# Mutations at the interface of an antibody Fv with a bacterial DUF3892 protein

The surface covered by the starting antibody Fv spanned a helix, several strands and the nearby loops of its target, a bacterial DUF3892 domain-containing protein. All structures and binding outcomes here were computed, with no experimental measurement behind them.

Target sequence: MTEIEITGIRKDNGNHENPFEAISHYRWVQHGTDNGGISPRLKVVGWLDDGVKAYVERVRPRAYCYVNTSRNGTRFLQTEADATEQNNLLKLPEV

Starting design: VH: EVQLEESGPELVRPGTSVKISCKASGYDFLKGLIGWVKQRPGHGFEWIGDILPELGIATNNEKFRGKAILTADTSSSTAYMQLSSLTSEDSAVYFCARGAEPGIRYGYWGQGTSVTVSS VL: DIVLTQAAFSNPVTLGASASISCRSSKSVVRGNGVTLLYWYLQKPGQSPQLLIYQASNRASGAPDRFSGSGSGTDFTLRISRVEAEDVGVYYCAQDYSVTITFGGGTKLEIK

Co-folded model of the target and the binder:
């Protein structure tokens, strides 16, 4: 499947007003396959640009991601607002 | 220029399988999904699934789980769809398609492959 | 699955007149960043679909400027100013908001 779960984040050591900009990598897995890894933010953003569906499921139901852009022009993943704070990417384990 | 060239028409018997190809050119095949869409007269379009050639993995519409298998050969820039256990319900025109630009769905389409399942 | 509903036929129009085609979605197709994931396609007889409008209102490259799209989270309209004979075909809306991409049933444009 081209649907992936985002299961973790890796942060850089930068000083960021927007905490989503601090995420340098996402850990992801594609269930039902052996595919997964830790990939740079812009690589994963590129996959969503190409039509890949990504979600966070710390709790049910899962929250799907979309690409957002900060005031600084930085592109990053964010979960839909109705996913509430429970499936927020920033709450994922650091890897 | 982006082009998607599908394989020719198929006339097949029930219970067999068929494999349709979609040769891509004019862009980096590793970037972007190739989607597959079924069109039957009077039934409109049904999305079958997508494949991401970079990862070699596919997503199927649940309705097509077990019916359609999507693959890609990056060395030939060709996507494939195999339909199995064919019935008359599988008689249709099948399109491959890809995005027009990053973030923009299906802007380039193949010419369509007619599959006719005849008993 | 998100259901997209279209009437099967437009009201017949005279060449050079304007036409409108409606699409109604069973759920909102607006992403959290405000982007509306609704598309319009034209399939002319014997041809592959052609993308006309993406994101509800943006004209695709190669689409004539007489085509325009509008709408809100569930109600969408494709407008064709100055209809030409080459505009004959079936118009489909489609959404890519949900995991499963879905299409409307299509609206056939009829010319008087």

Residues are numbered sequentially along each chain, without an antibody numbering scheme. The heavy chain covered the target's helix at Lys43, Trp47, Asp49 and Asp50, the adjoining Gly51 and Val52, and a patch comprising Met1, Thr2, Trp28 and Gln30. The light chain covered the target's strand residues Lys53, Tyr64, Tyr66 and Val67, along with Glu80 in a loop. Each trial was made on, and compared with, the best design up to that point, called the reference.

## 1. Heavy-chain E101G

Predicted affinity for the heavy-chain E101G variant went up. Glu101, in CDR-H3, had made no steady contact with the target, and the glycine only grazed target Asp49, so new contacts hardly explained the gain. Neighbouring heavy-chain Pro102 and Gly103 lay against Asp49 in the starting design, and removing a negative charge near that acidic residue may have helped, as may the backbone freedom of glycine. The variant became the reference.

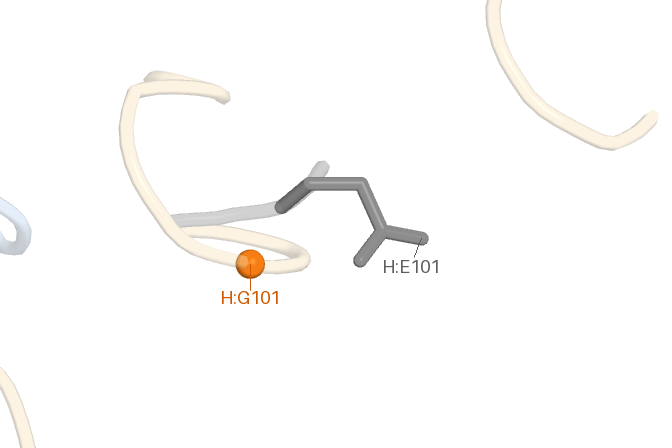
Heavy-chain E101G, with the old side chain in gray and the new in orange; target residues, blue in the close-ups, are too distant to be drawn here. Only one of the repeated predictions is pictured each time, with dashes for its possible hydrogen bonds; the text counts only contacts that most of the models share.

## 2. Heavy-chain I57L

In silico, heavy-chain I57L did not appreciably alter affinity for the target. Ile57, in CDR-H2, had packed against target Thr2 and Gln30. Leucine kept these contacts, reached Trp28 and formed a backbone hydrogen bond to Thr2. The side chains are equal in size and similarly hydrophobic, and the added contacts brought no evident benefit. The reference was unchanged.

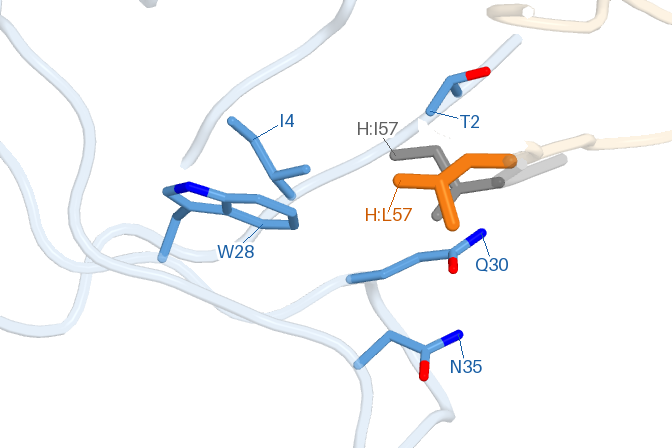
Heavy-chain I57L with target Thr2, Ile4, Trp28, Gln30 and Asn35.

## 3. Heavy-chain G56N

Between the reference and the heavy-chain G56N variant, neither was predicted to be the clearly better binder. This CDR-H2 position had no steady contact with the target as either glycine or asparagine, consistent with a tolerated side chain that had no partner. Gly56 was retained.

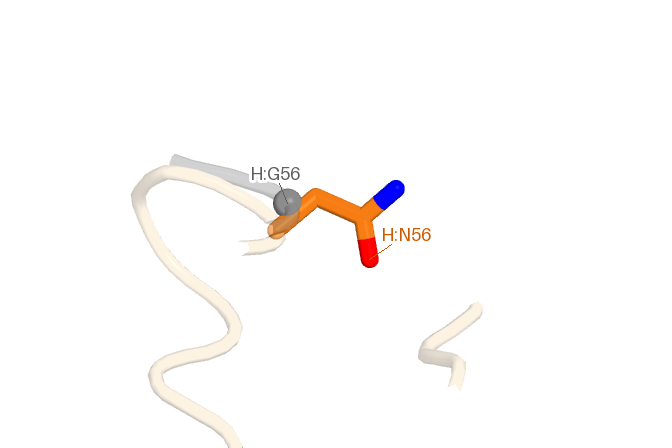
Heavy-chain G56N, with no target residue near enough to be drawn.

## 4. Heavy-chain T59V

Following heavy-chain T59V, the Fv was predicted to bind the target more weakly. Thr59, in CDR-H2, had packed against target Met1 and Thr2 and hydrogen-bonded to the backbone of Met1 and Glu3. Valine, which has nearly the same shape but a methyl in place of the hydroxyl, kept the packing and lost the hydrogen bonds. The likely cost was giving up polar contacts without gaining any new packing partner. The mutation was dropped.

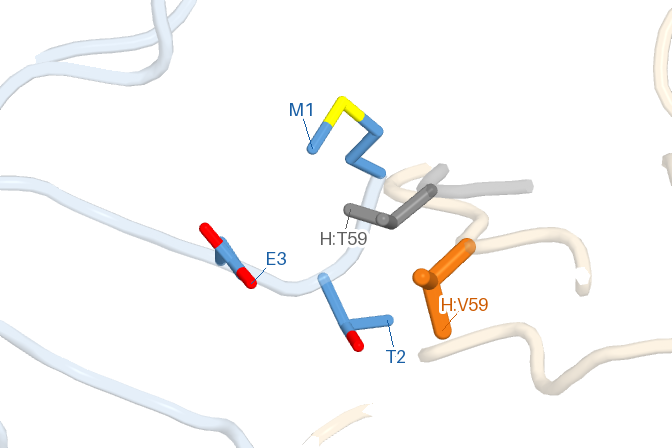
Heavy-chain T59V with target Met1, Thr2 and Glu3.

## 5. Heavy-chain A58V

Carrying heavy-chain A58V, the Fv was expected to attach to the target less firmly. Ala58, in CDR-H2, had only brushed target Thr2 and Gln30, whereas valine packed against Met1 and made a backbone-to-backbone hydrogen bond with Thr2.

Contacts also shifted elsewhere. Heavy-chain Leu55 and light-chain Ser98 gained backbone hydrogen bonds to target Asn35 and Lys53, respectively, and light-chain Arg31 gained packing against Glu80. However, heavy-chain Glu54 lost its hydrogen bond to target Trp47, and heavy-chain Thr59 no longer packed against Met1 and Thr2. The larger residue appeared to reseat this version of the loop at a net cost, and the reference stood.

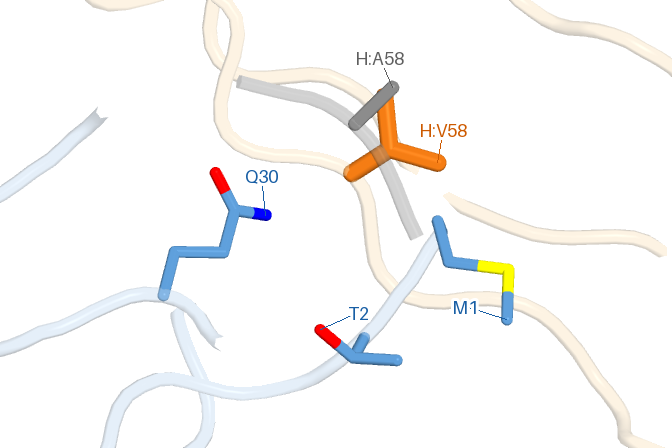
Heavy-chain A58V with target Met1, Thr2 and Gln30.

## 6. Heavy-chain L55V, I57L and A58V

Following heavy-chain L55V, I57L and A58V together, the target was predicted to be bound better than by the reference. At position 55, leucine had packed against target Trp28 and Trp47, and valine kept the Trp47 contact. At position 57, leucine exchanged the isoleucine's contact with Thr2 for packing against hydrophobic Ile4 and Val52, while staying on Gln30. Val58 formed backbone hydrogen bonds to Thr2 and Gln30, which alanine had only skimmed.

Alone, I57L had been neutral and A58V unfavourable. A shorter residue at 55 may have let CDR-H2 settle differently, but this trial could not assign the gain to any one mutation. All three were carried forward.

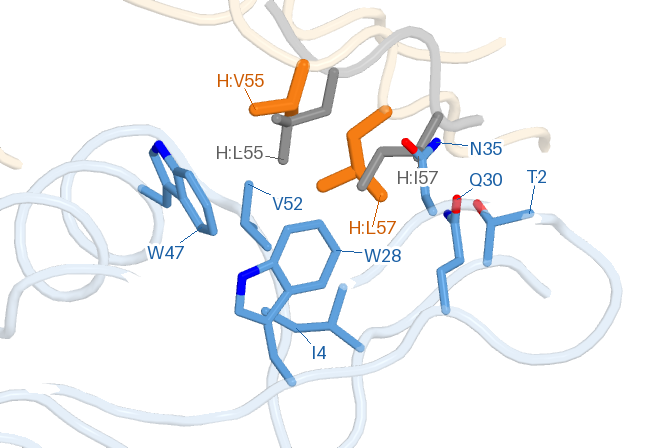
Heavy-chain I57L and L55V with target Thr2, Ile4, Trp28, Gln30, Asn35, Trp47 and Val52.

## 7. Heavy-chain V55I, L57F and V58A

Predicted affinity for the variant combining heavy-chain V55I, L57F and V58A went down. Ile55 lost the valine's packing against target Trp47 and made only slight contact with Trp28. Phe57 lay against the polar Gln30 and Asn35, leaving Ile4 and Val52. Ala58 lacked the backbone hydrogen bonds to Thr2 and Gln30. Each position thus gave up interactions, and their separate contributions could not be resolved. The reference was kept.

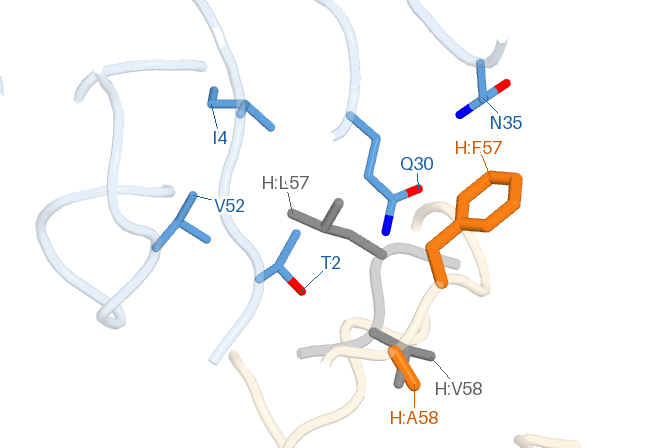
Heavy-chain L57F and V58A with target Thr2, Ile4, Gln30, Asn35 and Val52.

## 8. Heavy-chain G56Q and G103Y with light-chain V99N

In silico, heavy-chain G56Q and G103Y combined with light-chain V99N lowered affinity for the target. Heavy-chain position 56 had by now acquired a backbone hydrogen bond to target Asn35, which glutamine preserved. Tyr103 likewise preserved the glycine's backbone bond with Asp49, and neither new side chain added a contact.

In CDR-L3, Val99 had packed against target Met1, Glu3 and Lys53, whereas asparagine contacted only Glu3, through packing and a hydrogen bond. The reduced nonpolar contact was a plausible cause, although replacing the glycines could also have strained the loops. None of the three was retained.

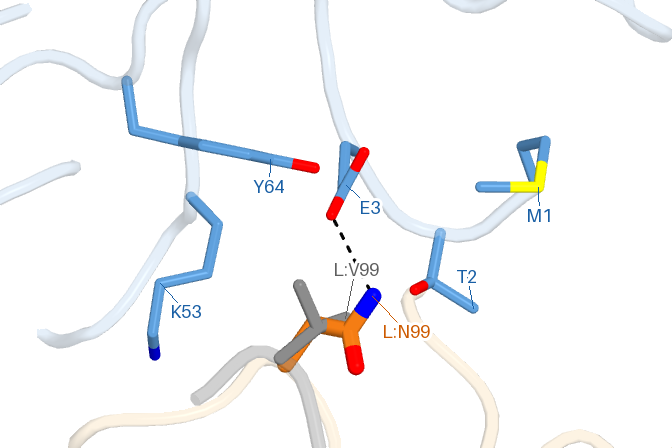
Light-chain V99N with target Met1, Thr2, Glu3, Lys53 and Tyr64.

## 9. Light-chain Y97N

Of the reference and the light-chain Y97N variant, the better predicted binder was the reference, by a wide margin. Tyr97, in CDR-L3, had made only marginal contact with target Lys53, and asparagine made no steady contact. Light-chain Arg31 even gained a hydrogen bond to the backbone of target Cys65. These changes did not explain so large a loss. The aromatic ring may have supported the loop that presents light-chain Asp96 and Val99, and it was kept.

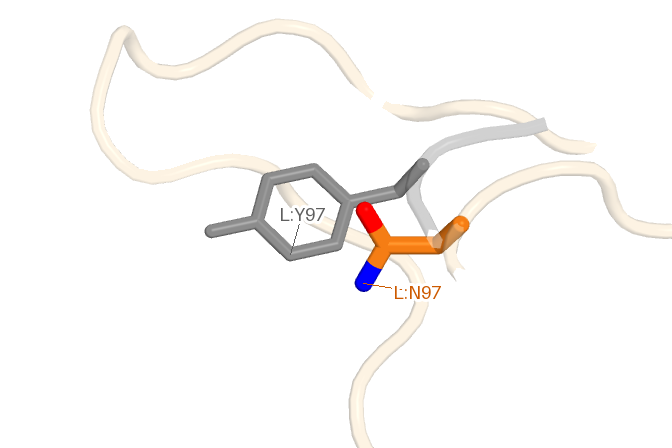
Light-chain Y97N, with no target residue near enough to be drawn.

## 10. Light-chain G32F

Following light-chain G32F, the Fv bound the target more weakly in the prediction. Gly32, in CDR-L1, had made a backbone hydrogen bond to target Glu80. Phenylalanine lost that bond and packed against Glu80, Ala81 and Asp82. An aromatic ring on this acidic stretch was probably poor compensation, and the loop may also have needed the flexibility of glycine. The mutation was discarded.

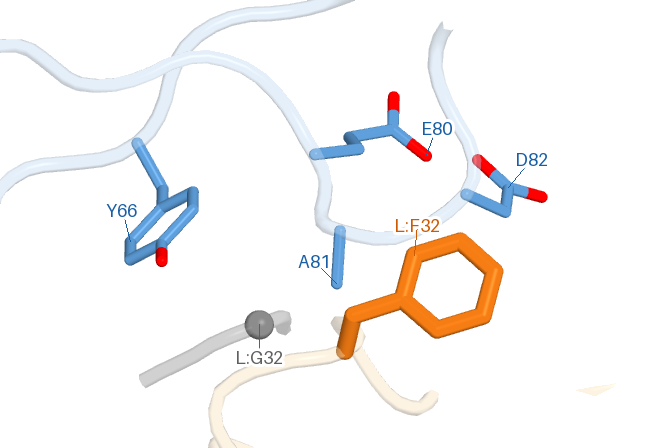
Light-chain G32F with target Tyr66, Glu80, Ala81 and Asp82.

## 11. Light-chain D96T

Carrying light-chain D96T, the Fv was expected to attach to the target far less firmly. Asp96, in CDR-L3, had formed a salt bridge and a backbone hydrogen bond with target Lys53. The variant could not be placed on the target with confidence, so its contacts were unknown. Neutral threonine cannot form a salt bridge, and its loss may have mattered especially because heavy-chain Arg105 and light-chain Arg31 had put positive charge near Lys53 in the starting design. Asp96 remained.

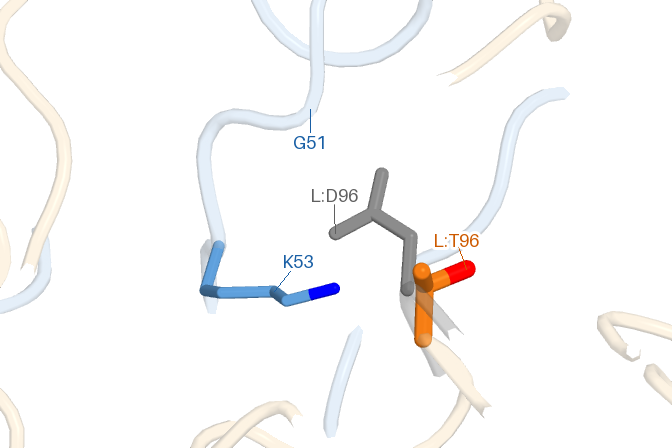
Light-chain D96T with target Gly51 and Lys53.

## 12. Heavy-chain G56N

Following heavy-chain G56N, the target was predicted to be bound better than by the reference. Glycine and asparagine made the same backbone hydrogen bond to target Asn35, so the contacts did not account for the improvement. The mutation had been neutral in trial 3, when this position did not engage the target. Asparagine tolerates many of the turn conformations open to glycine while being less flexible, and it may have steadied the remodelled CDR-H2. This variant became the reference.

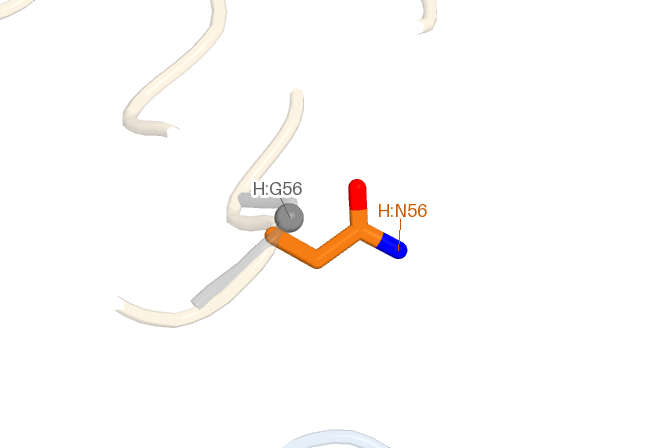
Heavy-chain G56N, again with no target residue near enough to be drawn.

## 13. Heavy-chain V55L

Predicted affinity for the heavy-chain V55L variant, which restored the starting residue, went down. Both valine and leucine packed against target Trp28 and Trp47 and made a backbone hydrogen bond to Asn35. The differences lay elsewhere: heavy-chain Gly32 gained a backbone hydrogen bond to target Asp50, while heavy-chain Asn56 and light-chain Asp96 lost theirs to Asn35 and Lys53. The longer side chain may have shifted the Fv on the target. This trial isolated a preference for valine over leucine in the remodelled loop, and Val55 was kept.

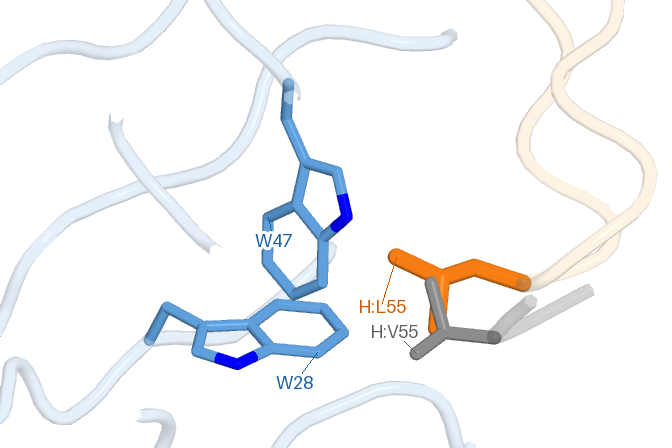
Heavy-chain V55L with target Trp28 and Trp47.

## 14. Heavy-chain L57N

In silico, heavy-chain L57N sharply lowered affinity for the target. Leu57 had packed against target Ile4, Gln30 and Val52, whereas asparagine made only glancing contact with Ile4, Gln30 and Asn35. A polar amide was probably a poor match for the hydrophobic patch at Ile4 and Val52. Phenylalanine had also missed this patch in trial 7, suggesting that shape mattered as well as hydrophobicity. The reference stood.

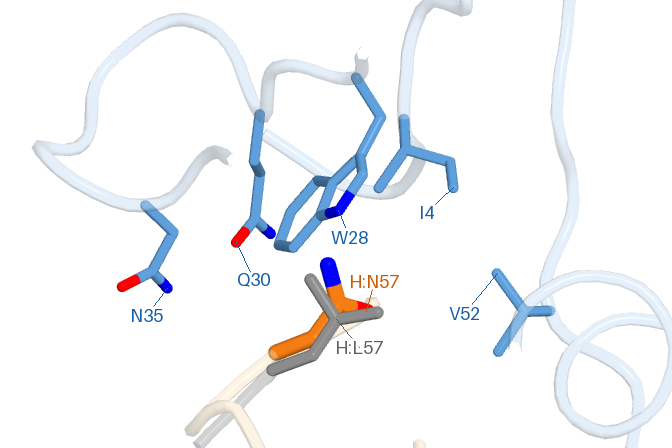
Heavy-chain L57N with target Ile4, Trp28, Gln30, Asn35 and Val52.

## 15. Heavy-chain T59L

Of the reference and the heavy-chain T59L variant, the better predicted binder was the variant. Thr59 had packed against target Thr2 and hydrogen-bonded to its backbone. Leucine gave up that bond but kept the packing and reached Val52. In the adjacent heavy-chain framework, Asn60 and Glu62 gained hydrogen bonds to the backbone of target Met1.

Valine had also removed the hydroxyl in trial 4, but had reached no new partner. The greater length of leucine and the new framework bonds probably repaid the loss, although the two trials used different versions of CDR-H2. The mutation was retained.

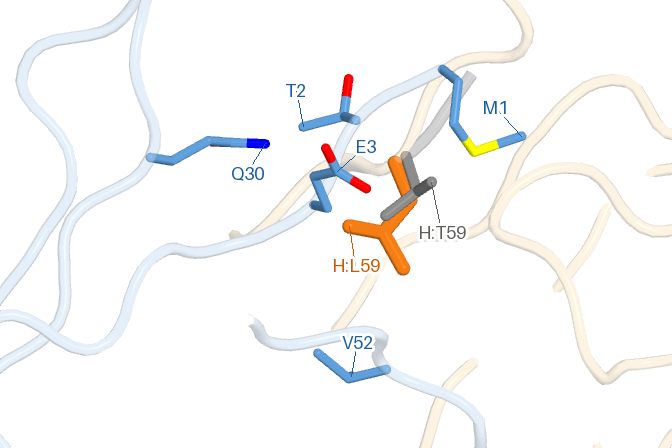
Heavy-chain T59L with target Met1, Thr2, Glu3, Gln30 and Val52.

## Final design and the preferences of the target

The best design carried heavy-chain L55V, G56N, I57L, A58V, T59L and E101G, with the light chain unchanged. It was predicted to bind far better than the starting Fv, and its interface was modelled with confidence.

Final design: VH: EVQLEESGPELVRPGTSVKISCKASGYDFLKGLIGWVKQRPGHGFEWIGDILPEVNLVLNNEKFRGKAILTADTSSSTAYMQLSSLTSEDSAVYFCARGAGPGIRYGYWGQGTSVTVSS VL: DIVLTQAAFSNPVTLGASASISCRSSKSVVRGNGVTLLYWYLQKPGQSPQLLIYQASNRASGAPDRFSGSGSGTDFTLRISRVEAEDVGVYYCAQDYSVTITFGGGTKLEIK

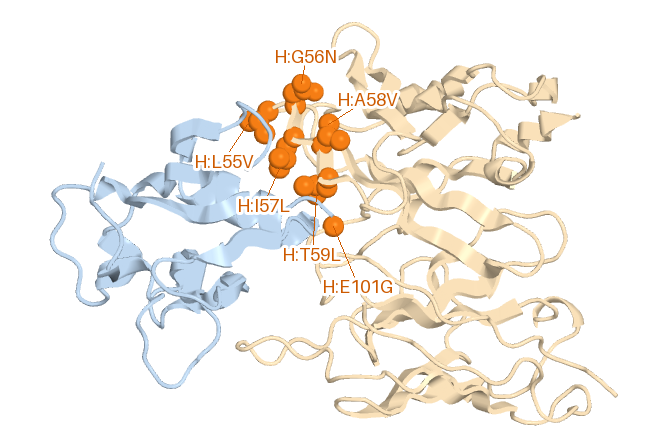
The final complex, with the target in pale blue, the Fv in pale orange and the side chains that differ from the start as orange spheres.

The predictions favoured aliphatic CDR-H2 side chains of the proper length: a compact valine at heavy-chain 55 against target Trp28 and Trp47, leucine at 57 against Ile4 and Val52, and leucine at 59 against Thr2 and Val52. Asn56 was favoured only in the remodelled loop, and Val58 succeeded only alongside its mutated neighbours. On the target's helix, heavy-chain Glu54 paired with Lys43 and Trp47, though it was never varied, and glycine was preferred to glutamate at heavy-chain 101, near Asp49.

In the light chain, the predictions favoured acidic Asp96 opposite target Lys53, aromatic Tyr97 beside it, and Gly32 bonding through its backbone to Glu80. The largest predicted losses came from replacing light-chain Asp96 with threonine, or light-chain Tyr97 or heavy-chain Leu57 with asparagine. The predictions also argued against leucine at heavy-chain 55 in the remodelled loop, a bulky ring at light-chain 32, and removing the hydroxyl at heavy-chain 59 without new contacts in return.